# Shaping a nanobody against a DUF177 domain-containing protein

Target, a DUF177 domain-containing protein from the Bacteroidota/Chlorobiota group: MLKILVKGIKDGEYDIDISSPVSEIEGFFPEFFGDVRFRGKLRILGKRYTVEGIAECEAHLICDLSLEEYTETISVQISSSFYANNELYFSLKGISEELRETPEHIIHEDDKYIDISEDVRQELAIHLPMKRIAPHYRGKSFEDIYPQFSAERPKNAKNKEIDERWSALKKLKNKN

Starting nanobody: EVQLVESGGGLVQAGGSLRLSCVASGITSGMLDAAWYRQPPGNERDWVATIQQNYTYYADSVKGRFTVSRDNAKNTLYLQMNSLEPEDTATYYCWDGDTDIWGQGTLVTVSS

This is the structural model for those sequences.
């Protein structure tokens, strides 16, 4: 759990560096593994708490081009706000957080911790790449990676089937 | 059951140093999230320092003079107090965040 201890801490700004195993946070996507780490600042002003910084977690991904497995660090900006108010806390109790239309987390005034785990989990989830290209292949075309399939290359009987597939792909690429 | 016992308090001259200890019993995971508070004579209990994972936070009045640390193998929280001032005179309490248990306190008196 990515919890920040706030009990009795006075108004001010504090540097925060916390981590949690992803296994302790419910609903993390299976690509994420190891620890999630948050580094940033906690600002306390009266009953308001703001947390701003960077969350990072490693992810196991599969390259769309080569089908090789690779690891990438996913880094996201976190901005979370909390308001400690007992009346609001109890009036919202039993209402799904998805149905609440408040811009900030409402917490109990006696809470020892503020918890950024769900904000971090959601932000990491939406920042998983949709196009997954291993670092070695980034910025390269299909022809750069697989030059043996180029139509300009010498051909022999062993490569005829490969050349036919490559020629079809090259025609599609050249139309663009 | 969980118990916290502070020690290391006493009488010290201004400019001196003391090291407080807080030993936890009945905690199997150690004191991962813990804090020191103090209650000056006739005043409210006031926050001094917090340790959470590998990070420490200090009240402005003690920053640079006090250092919180812990030894998880011994279930012990420490407060190193340097450059003590008469205003530091208080009963010092340790607090464990997981159990929400307080120690009984140790008195520190700083004479001028």
């Amino acid at each position: 759990m990515l919890k920040i201890l706030v009990k009795g801490i006075k108004d001010g700004e504090y540097d925060i560096d916390i981590s949690s195993p992803v296994s302790e946070i419910e609903g993390f996507f299976p690509e994420f593994f190891g620890d999630v780490r948050f580094r940033g600042k906690l600002r306390i002003l009266g009953k308001r708490y703001t947390v701003e910084g960077i969350a990072e977690c490693e992810a196991h991904l599969i390259c769309d081009l080569s089908l090789e497995e690779y690891t990438e660090t996913i880094s996201v900006q976190i901005s979370s706000s909390f308001y400690a108010n007992n009346e609001l806390y109890f009036s919202l109790k039993g209402i799904s957080e998805e149905l609440r239309e408040t811009p900030e987390h409402i917490i109990h005034e006696d809470d020892k911790y503020i918890d950024i785990s769900e904000d971090v989990r959601q932000e990491l989830a939406i920042h998983l790449p949709m196009k997954r290209i291993a670092p070695h292949y980034r910025g390269k075309s299909f022809e750069d990676i697989y030059p043996q399939f180029s139509a300009e290359r010498p051909k022999n009987a062993k490569n005829k089937e490969i050349d036919e597939r490559w020629s079809a792909l090259k025609k599609l690429k050249n139309k663009n | 059951e969980v118990q916290l016992v502070e020690s290391g308090g006493g009488l010290v001259q201004a400019g001196g140093s003391l090291r407080l200890s807080c030993v936890a019993s009945g905690i199997t995971s150690g004191m991962l999230d813990a804090a020191w508070y103090r209650q000056p004579p006739g005043n409210e209990r006031d926050w001094v320092a917090t340790i959470q994972q590998n990070y420490t936070y200090y009240a402005d009045s003690v920053k640079g003079r006090f250092t919180v640390s812990r030894d998880n193998a011994k279930n012990t929280l420490y407060l190193q107090m340097n450059s003590l001032e008469p205003e530091d005179t208080a009963t010092y309490y340790c607090w464990d965040g997981d159990t929400d248990i307080w120690g009984q306190g140790t008195l520190v008196t700083v004479s001028s």

The site spans target strand residues K3 to L5, Y14 to S19 and Y113, plus loop residues K7 to K10 and K112. It offers exposed backbone, hydrophobic side chains and several lysines. Numbering is sequential along each chain, with no antibody scheme.

Every structure and outcome here comes from a model, and nothing is measured. Each variant is made from the template, meaning the best design so far, and compared with it.

## CDR1 and CDR2 along the target strands

Should D33->P be avoided?

Result: Yes, predicted binding drops sharply. Binder D33 rests against target Y113 and hydrogen-bonds to it, whereas the variant has no reliable placement. Proline cannot form that side-chain bond and may also distort CDR1.

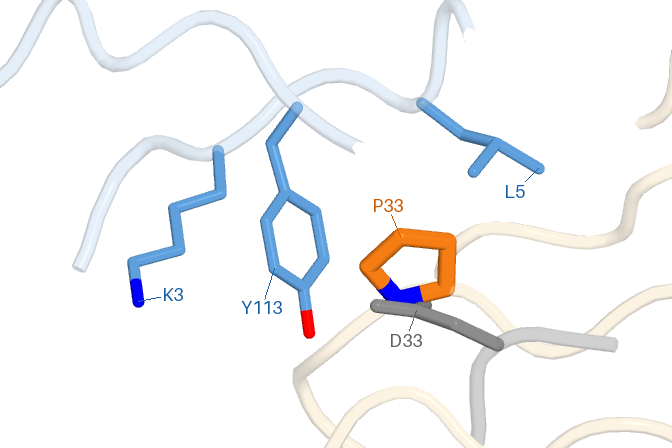
D33->P beside target K3, L5 and Y113, with the old side chain gray, the new one orange and target residues blue. Each close-up shows one of several predicted models, with close polar atoms joined by dashes; only those that persist from model to model count as bonds in the text.

Would dropping Q53->E from the panel mean missing a better binder?

Result: No, modelled binding declines steeply. Binder Q53 touches target I18 and hydrogen-bonds to the S19 backbone. With glutamate, no dependable complex emerges, perhaps because the swap removes a hydrogen-bond donor and puts negative charge near target D17.

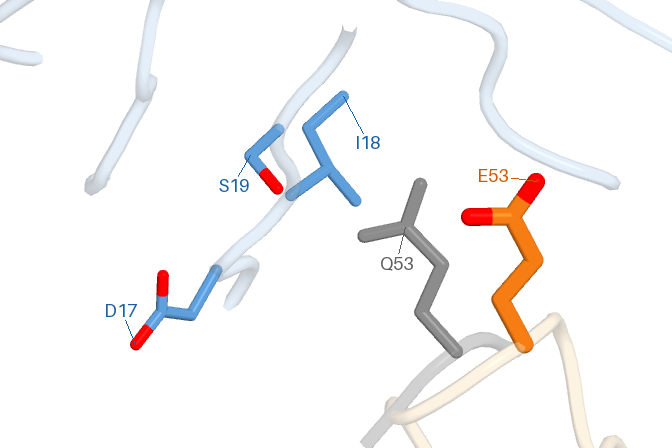
Q53->E beside target D17, I18 and S19.

Does Y55->Q sacrifice binding strength?

Result: No, predicted strength improves, and Q55 enters the template. Both side chains contact target D17. Elsewhere, binder T50 and Y57 gain target I9, while binder W47 trades target Y14 for K10. The slimmer glutamine may let its neighbors settle against the target loop.

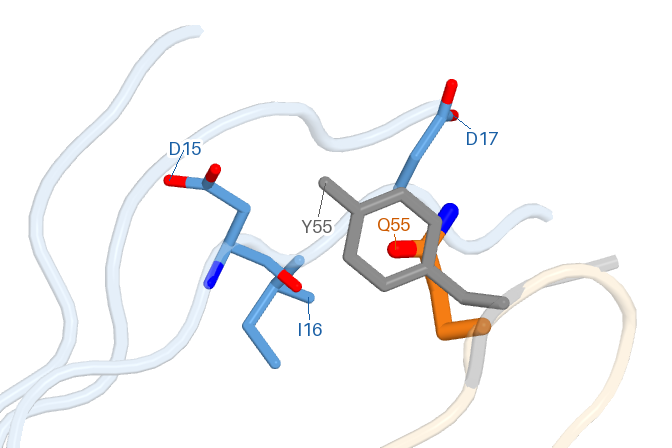
Y55->Q beside target D15, I16 and D17.

Does T50->Y make the binder stick better?

Result: No, predicted binding is far worse. Binder T50 meets target L5 and I9, but tyrosine keeps only L5, and the nanobody shifts. Binder W47 loses target G8 and K10, and binder Q52 loses I4, although binder Y37 and W102 gain packing against target K7. The ring seems too bulky for the original fit.

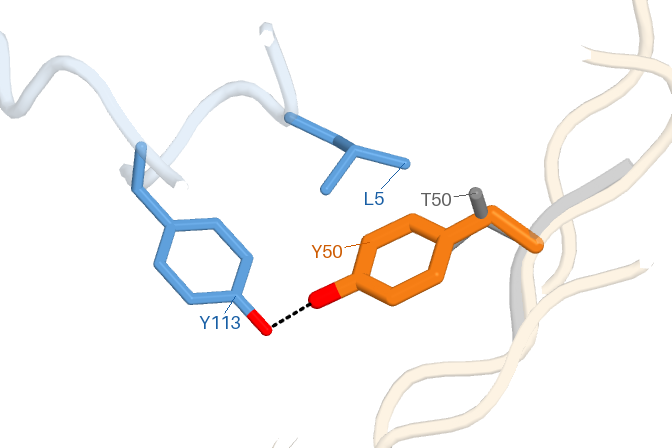
T50->Y beside target L5 and Y113, with the old binder laid onto the new pose.

## The CDRs around target L5, K7 and K112

Does A34->G/D100->F push affinity up or down?

Result: Far down, by prediction. In the template, binder A34 grazes target L5 and binder D100 forms a salt bridge with target K7. The variant cannot be placed with confidence. Glycine may loosen CDR1 and phenylalanine may suit the charged surroundings poorly, but neither swap can be blamed alone.

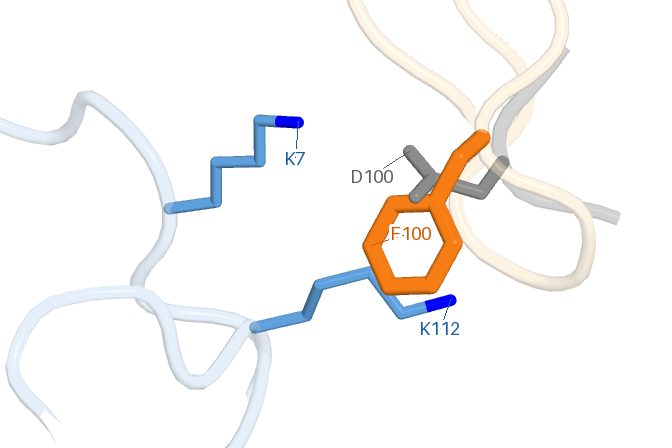
D100->F beside target K7 and K112, with the variant laid onto the earlier design's pose.

If the template acquires D100->Q, which way does binding move?

Result: Steeply downward in the model. Binder residue 100 exchanges its salt bridge to target K7 for contact with K112, while binder T50 and Y57 both lose target I9. Lost charge and looser packing coincide, so the cause remains uncertain.

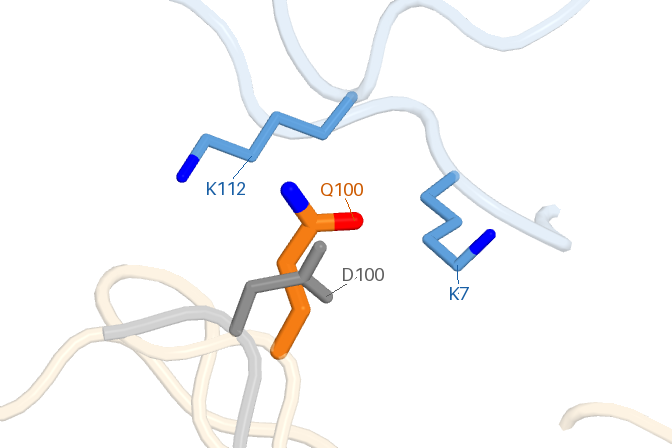
D100->Q beside target K7 and K112.

Is W95->I a swap to avoid?

Result: Yes, computed binding falls heavily. Binder W95, in CDR3, lies against target L5, K7 and K112, whereas isoleucine makes no lasting contact. Binder W47 also loses target K10, and binder Y57 loses I9. New bonds from binder T99 and D100 to target K112 apparently cannot replace the broad ring.

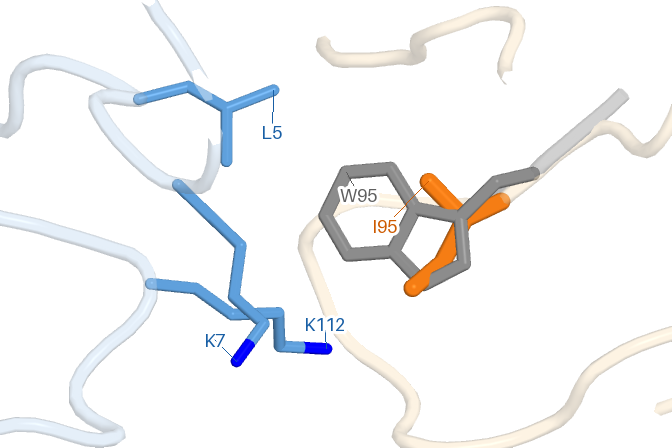
W95->I beside target L5, K7 and K112.

Would leaving out Q52->T mean overlooking a stronger binder?

Result: No, expected binding is much weaker. Binder Q52, in CDR2, hydrogen-bonds to the backbone of target K3 and L5 and packs along that strand. The variant finds no convincing position, probably because threonine is too short to reproduce the amide's bonds.

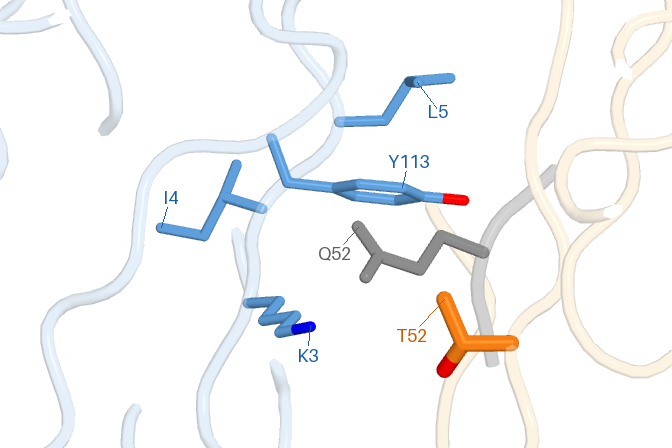
Q52->T beside target K3, I4, L5 and Y113.

Does W95->K cost binding strength?

Result: Yes, much of the predicted strength is lost. Binder W95 spans target L5, K7 and K112, but with lysine the binding arrangement is uncertain. Repulsion from the target lysines may contribute, though the loss with uncharged isoleucine suggests that the missing ring is the shared problem.

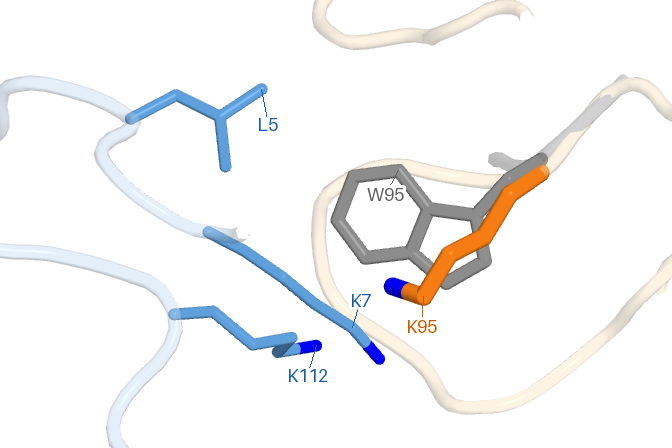
W95->K beside target L5, K7 and K112, with the variant laid onto the earlier design's pose.

## CDR2 beside target Y14

Does Y57->L help the binder hold the target?

Result: Yes, predicted binding improves, and L57 joins Q55 in the template. Binder Y57 contacts target I9, Y14 and I16, while leucine keeps only Y14, and binder T50 loses I9. However, binder W47 regains target Y14, and binder Q55 replaces its packing against target D17 with a hydrogen bond to that residue's backbone and contact with I16. A smaller hydrophobic side chain may let CDR2 align better with the strand.

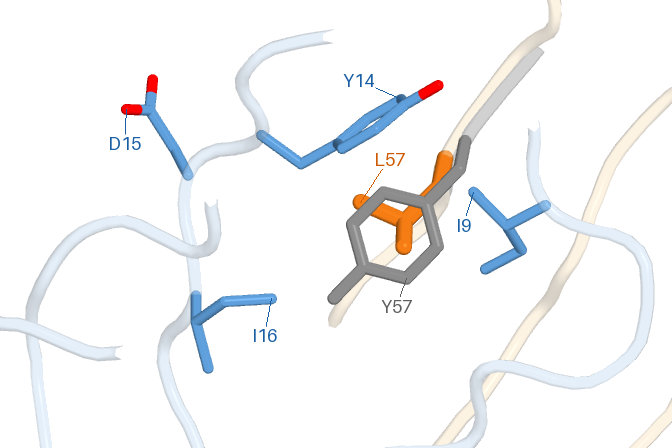
Y57->L beside target I9, Y14, D15 and I16.

## Around target K112 and Y113

Does D100->E raise or lower affinity?

Result: Neither, the prediction suggests. In this template, binder D100 only brushes target K7 and K112. The longer glutamate reaches K112 and forms a salt bridge, which may gain too little over contact with water to matter.

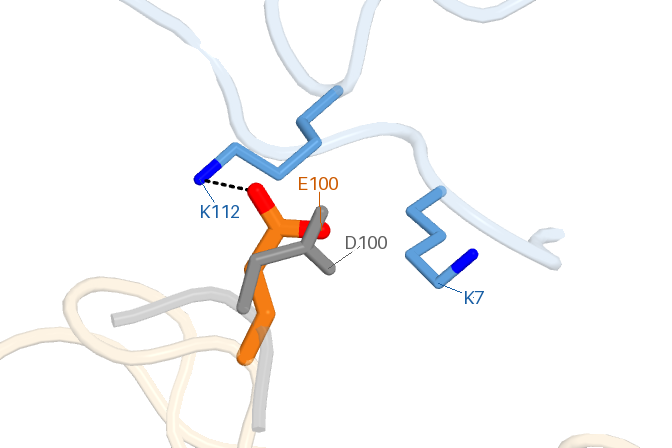
D100->E beside target K7 and K112.

Suppose the template takes on T50->L/G97->Y: where does binding go?

Result: Downward, in the model. Binder residue 50 switches from target L5 to I9. Binder Y97 keeps glycine's backbone hydrogen bond to target K112 and adds contact with L5, but binder D33 loses its hold on target Y113, and binder Y37 loses G8. Crowding is plausible, though the two swaps' effects cannot be separated.

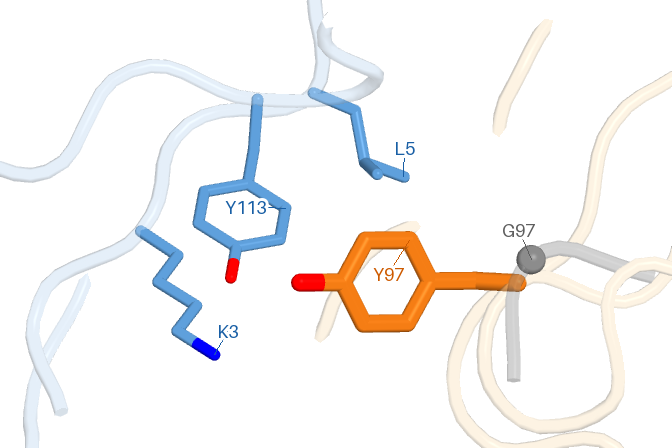
G97->Y beside target K3, L5 and Y113.

Should a designer steer clear of G97->F?

Result: Yes, predicted binding drops. Binder F97 touches target K3, L5 and Y113 but gives up the backbone bond to K112. Binder D100 gains a salt bridge to K112, yet binder D33 and Y37 again lose target Y113 and G8, respectively. A ring at 97 seems to displace D33 from its partner.

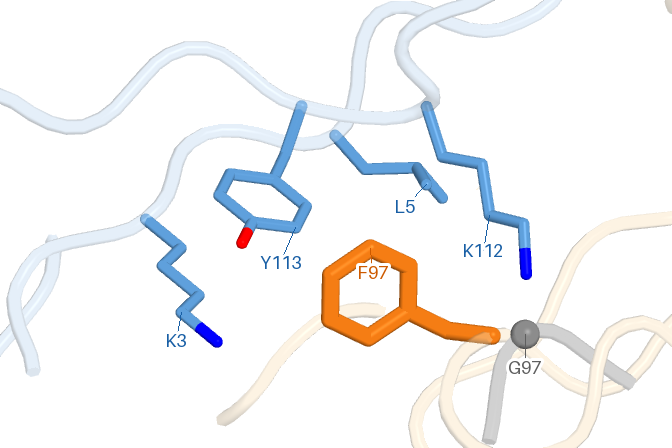
G97->F beside target K3, L5, K112 and Y113.

Would skipping D33->Y mean passing up a better binder?

Result: No, modelled binding declines. Binder Y33 lies against target K3 and Y113 without aspartate's hydrogen bond. Binder Q52 loses its bond to the target K3 backbone, and binder Y37 loses G8. Gains elsewhere, including binder Q55 bonding to the target D15 backbone and binder D98 pairing with target K3, do not compensate. Together with proline, this suggests that position 33 needs a small hydrogen-bond acceptor.

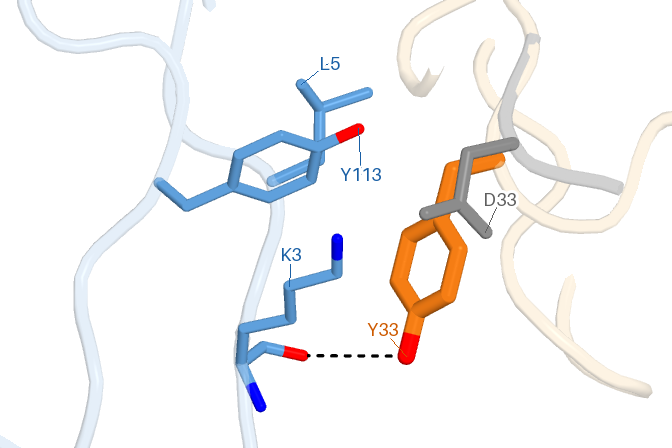
D33->Y beside target K3, L5 and Y113.

Does Y58->W/G97->A give up any binding strength?

Result: No, predicted strength rises, and both swaps enter the template. Binder residue 58, in CDR2, only skims target Y14 before and after. Binder A97 keeps the backbone bond to target K112 and adds contact with L5, while binder D33 retains Y113. A methyl group may fit where rings crowd, but neither swap is tested alone.

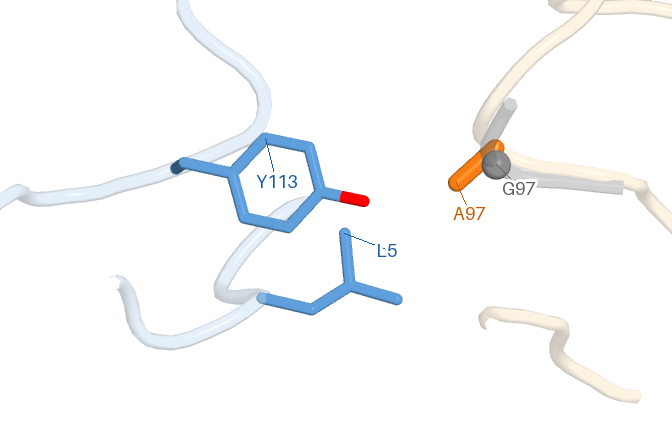
G97->A beside target L5 and Y113.

Does D100->S tighten the binder's grip?

Result: No, expected binding stays roughly level, so the template keeps D100. A hydrogen bond to target K112 replaces the salt bridge to K7. Negative charge therefore seems dispensable in this template, and the contacts do not fully explain why glutamine fares so poorly in an earlier one.

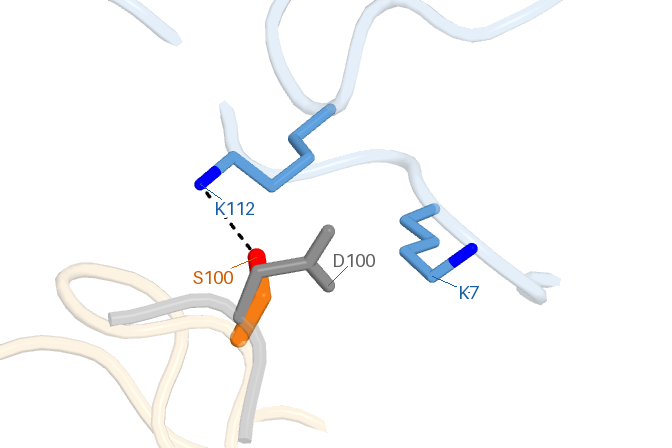
D100->S beside target K7 and K112.

## The whole interface

The best design carries Y55->Q/Y57->L/Y58->W/G97->A. It is predicted to bind far better than the start, with a confidently modelled interface.

Final nanobody: EVQLVESGGGLVQAGGSLRLSCVASGITSGMLDAAWYRQPPGNERDWVATIQQNQTLWADSVKGRFTVSRDNAKNTLYLQMNSLEPEDTATYYCWDADTDIWGQGTLVTVSS

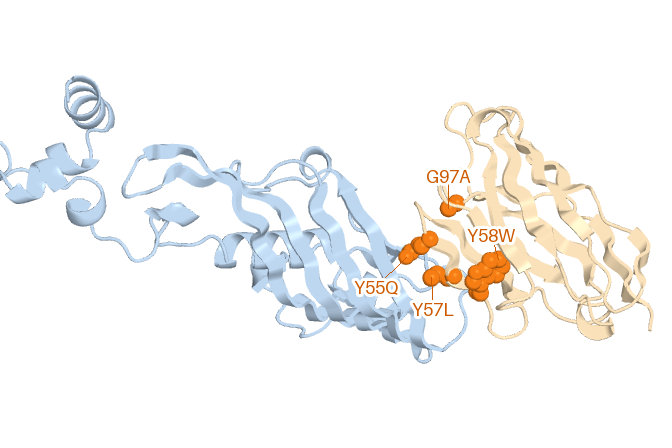
The final complex, with the target pale blue, the binder pale orange and side chains that differ from the start as orange spheres.

The predictions favor glutamines at binder 52, 53 and 55 to bond with target backbone, aspartate at 33 for target Y113, and tryptophan at 95 across target L5, K7 and K112. Binder framework residues Y37, D46 and W47 hold the target's K7 to K10 loop, though no variant tests them.

Compact side chains are preferred nearby: threonine at binder 50, leucine at 57 and alanine at 97, the last tested only alongside W58. Binder 100 accepts aspartate, glutamate or serine in the templates tried. The predictions argue against rings at 50 or 97, proline or tyrosine at 33, threonine at 52, glutamate at 53, glutamine at 100, and losing the ring at 95.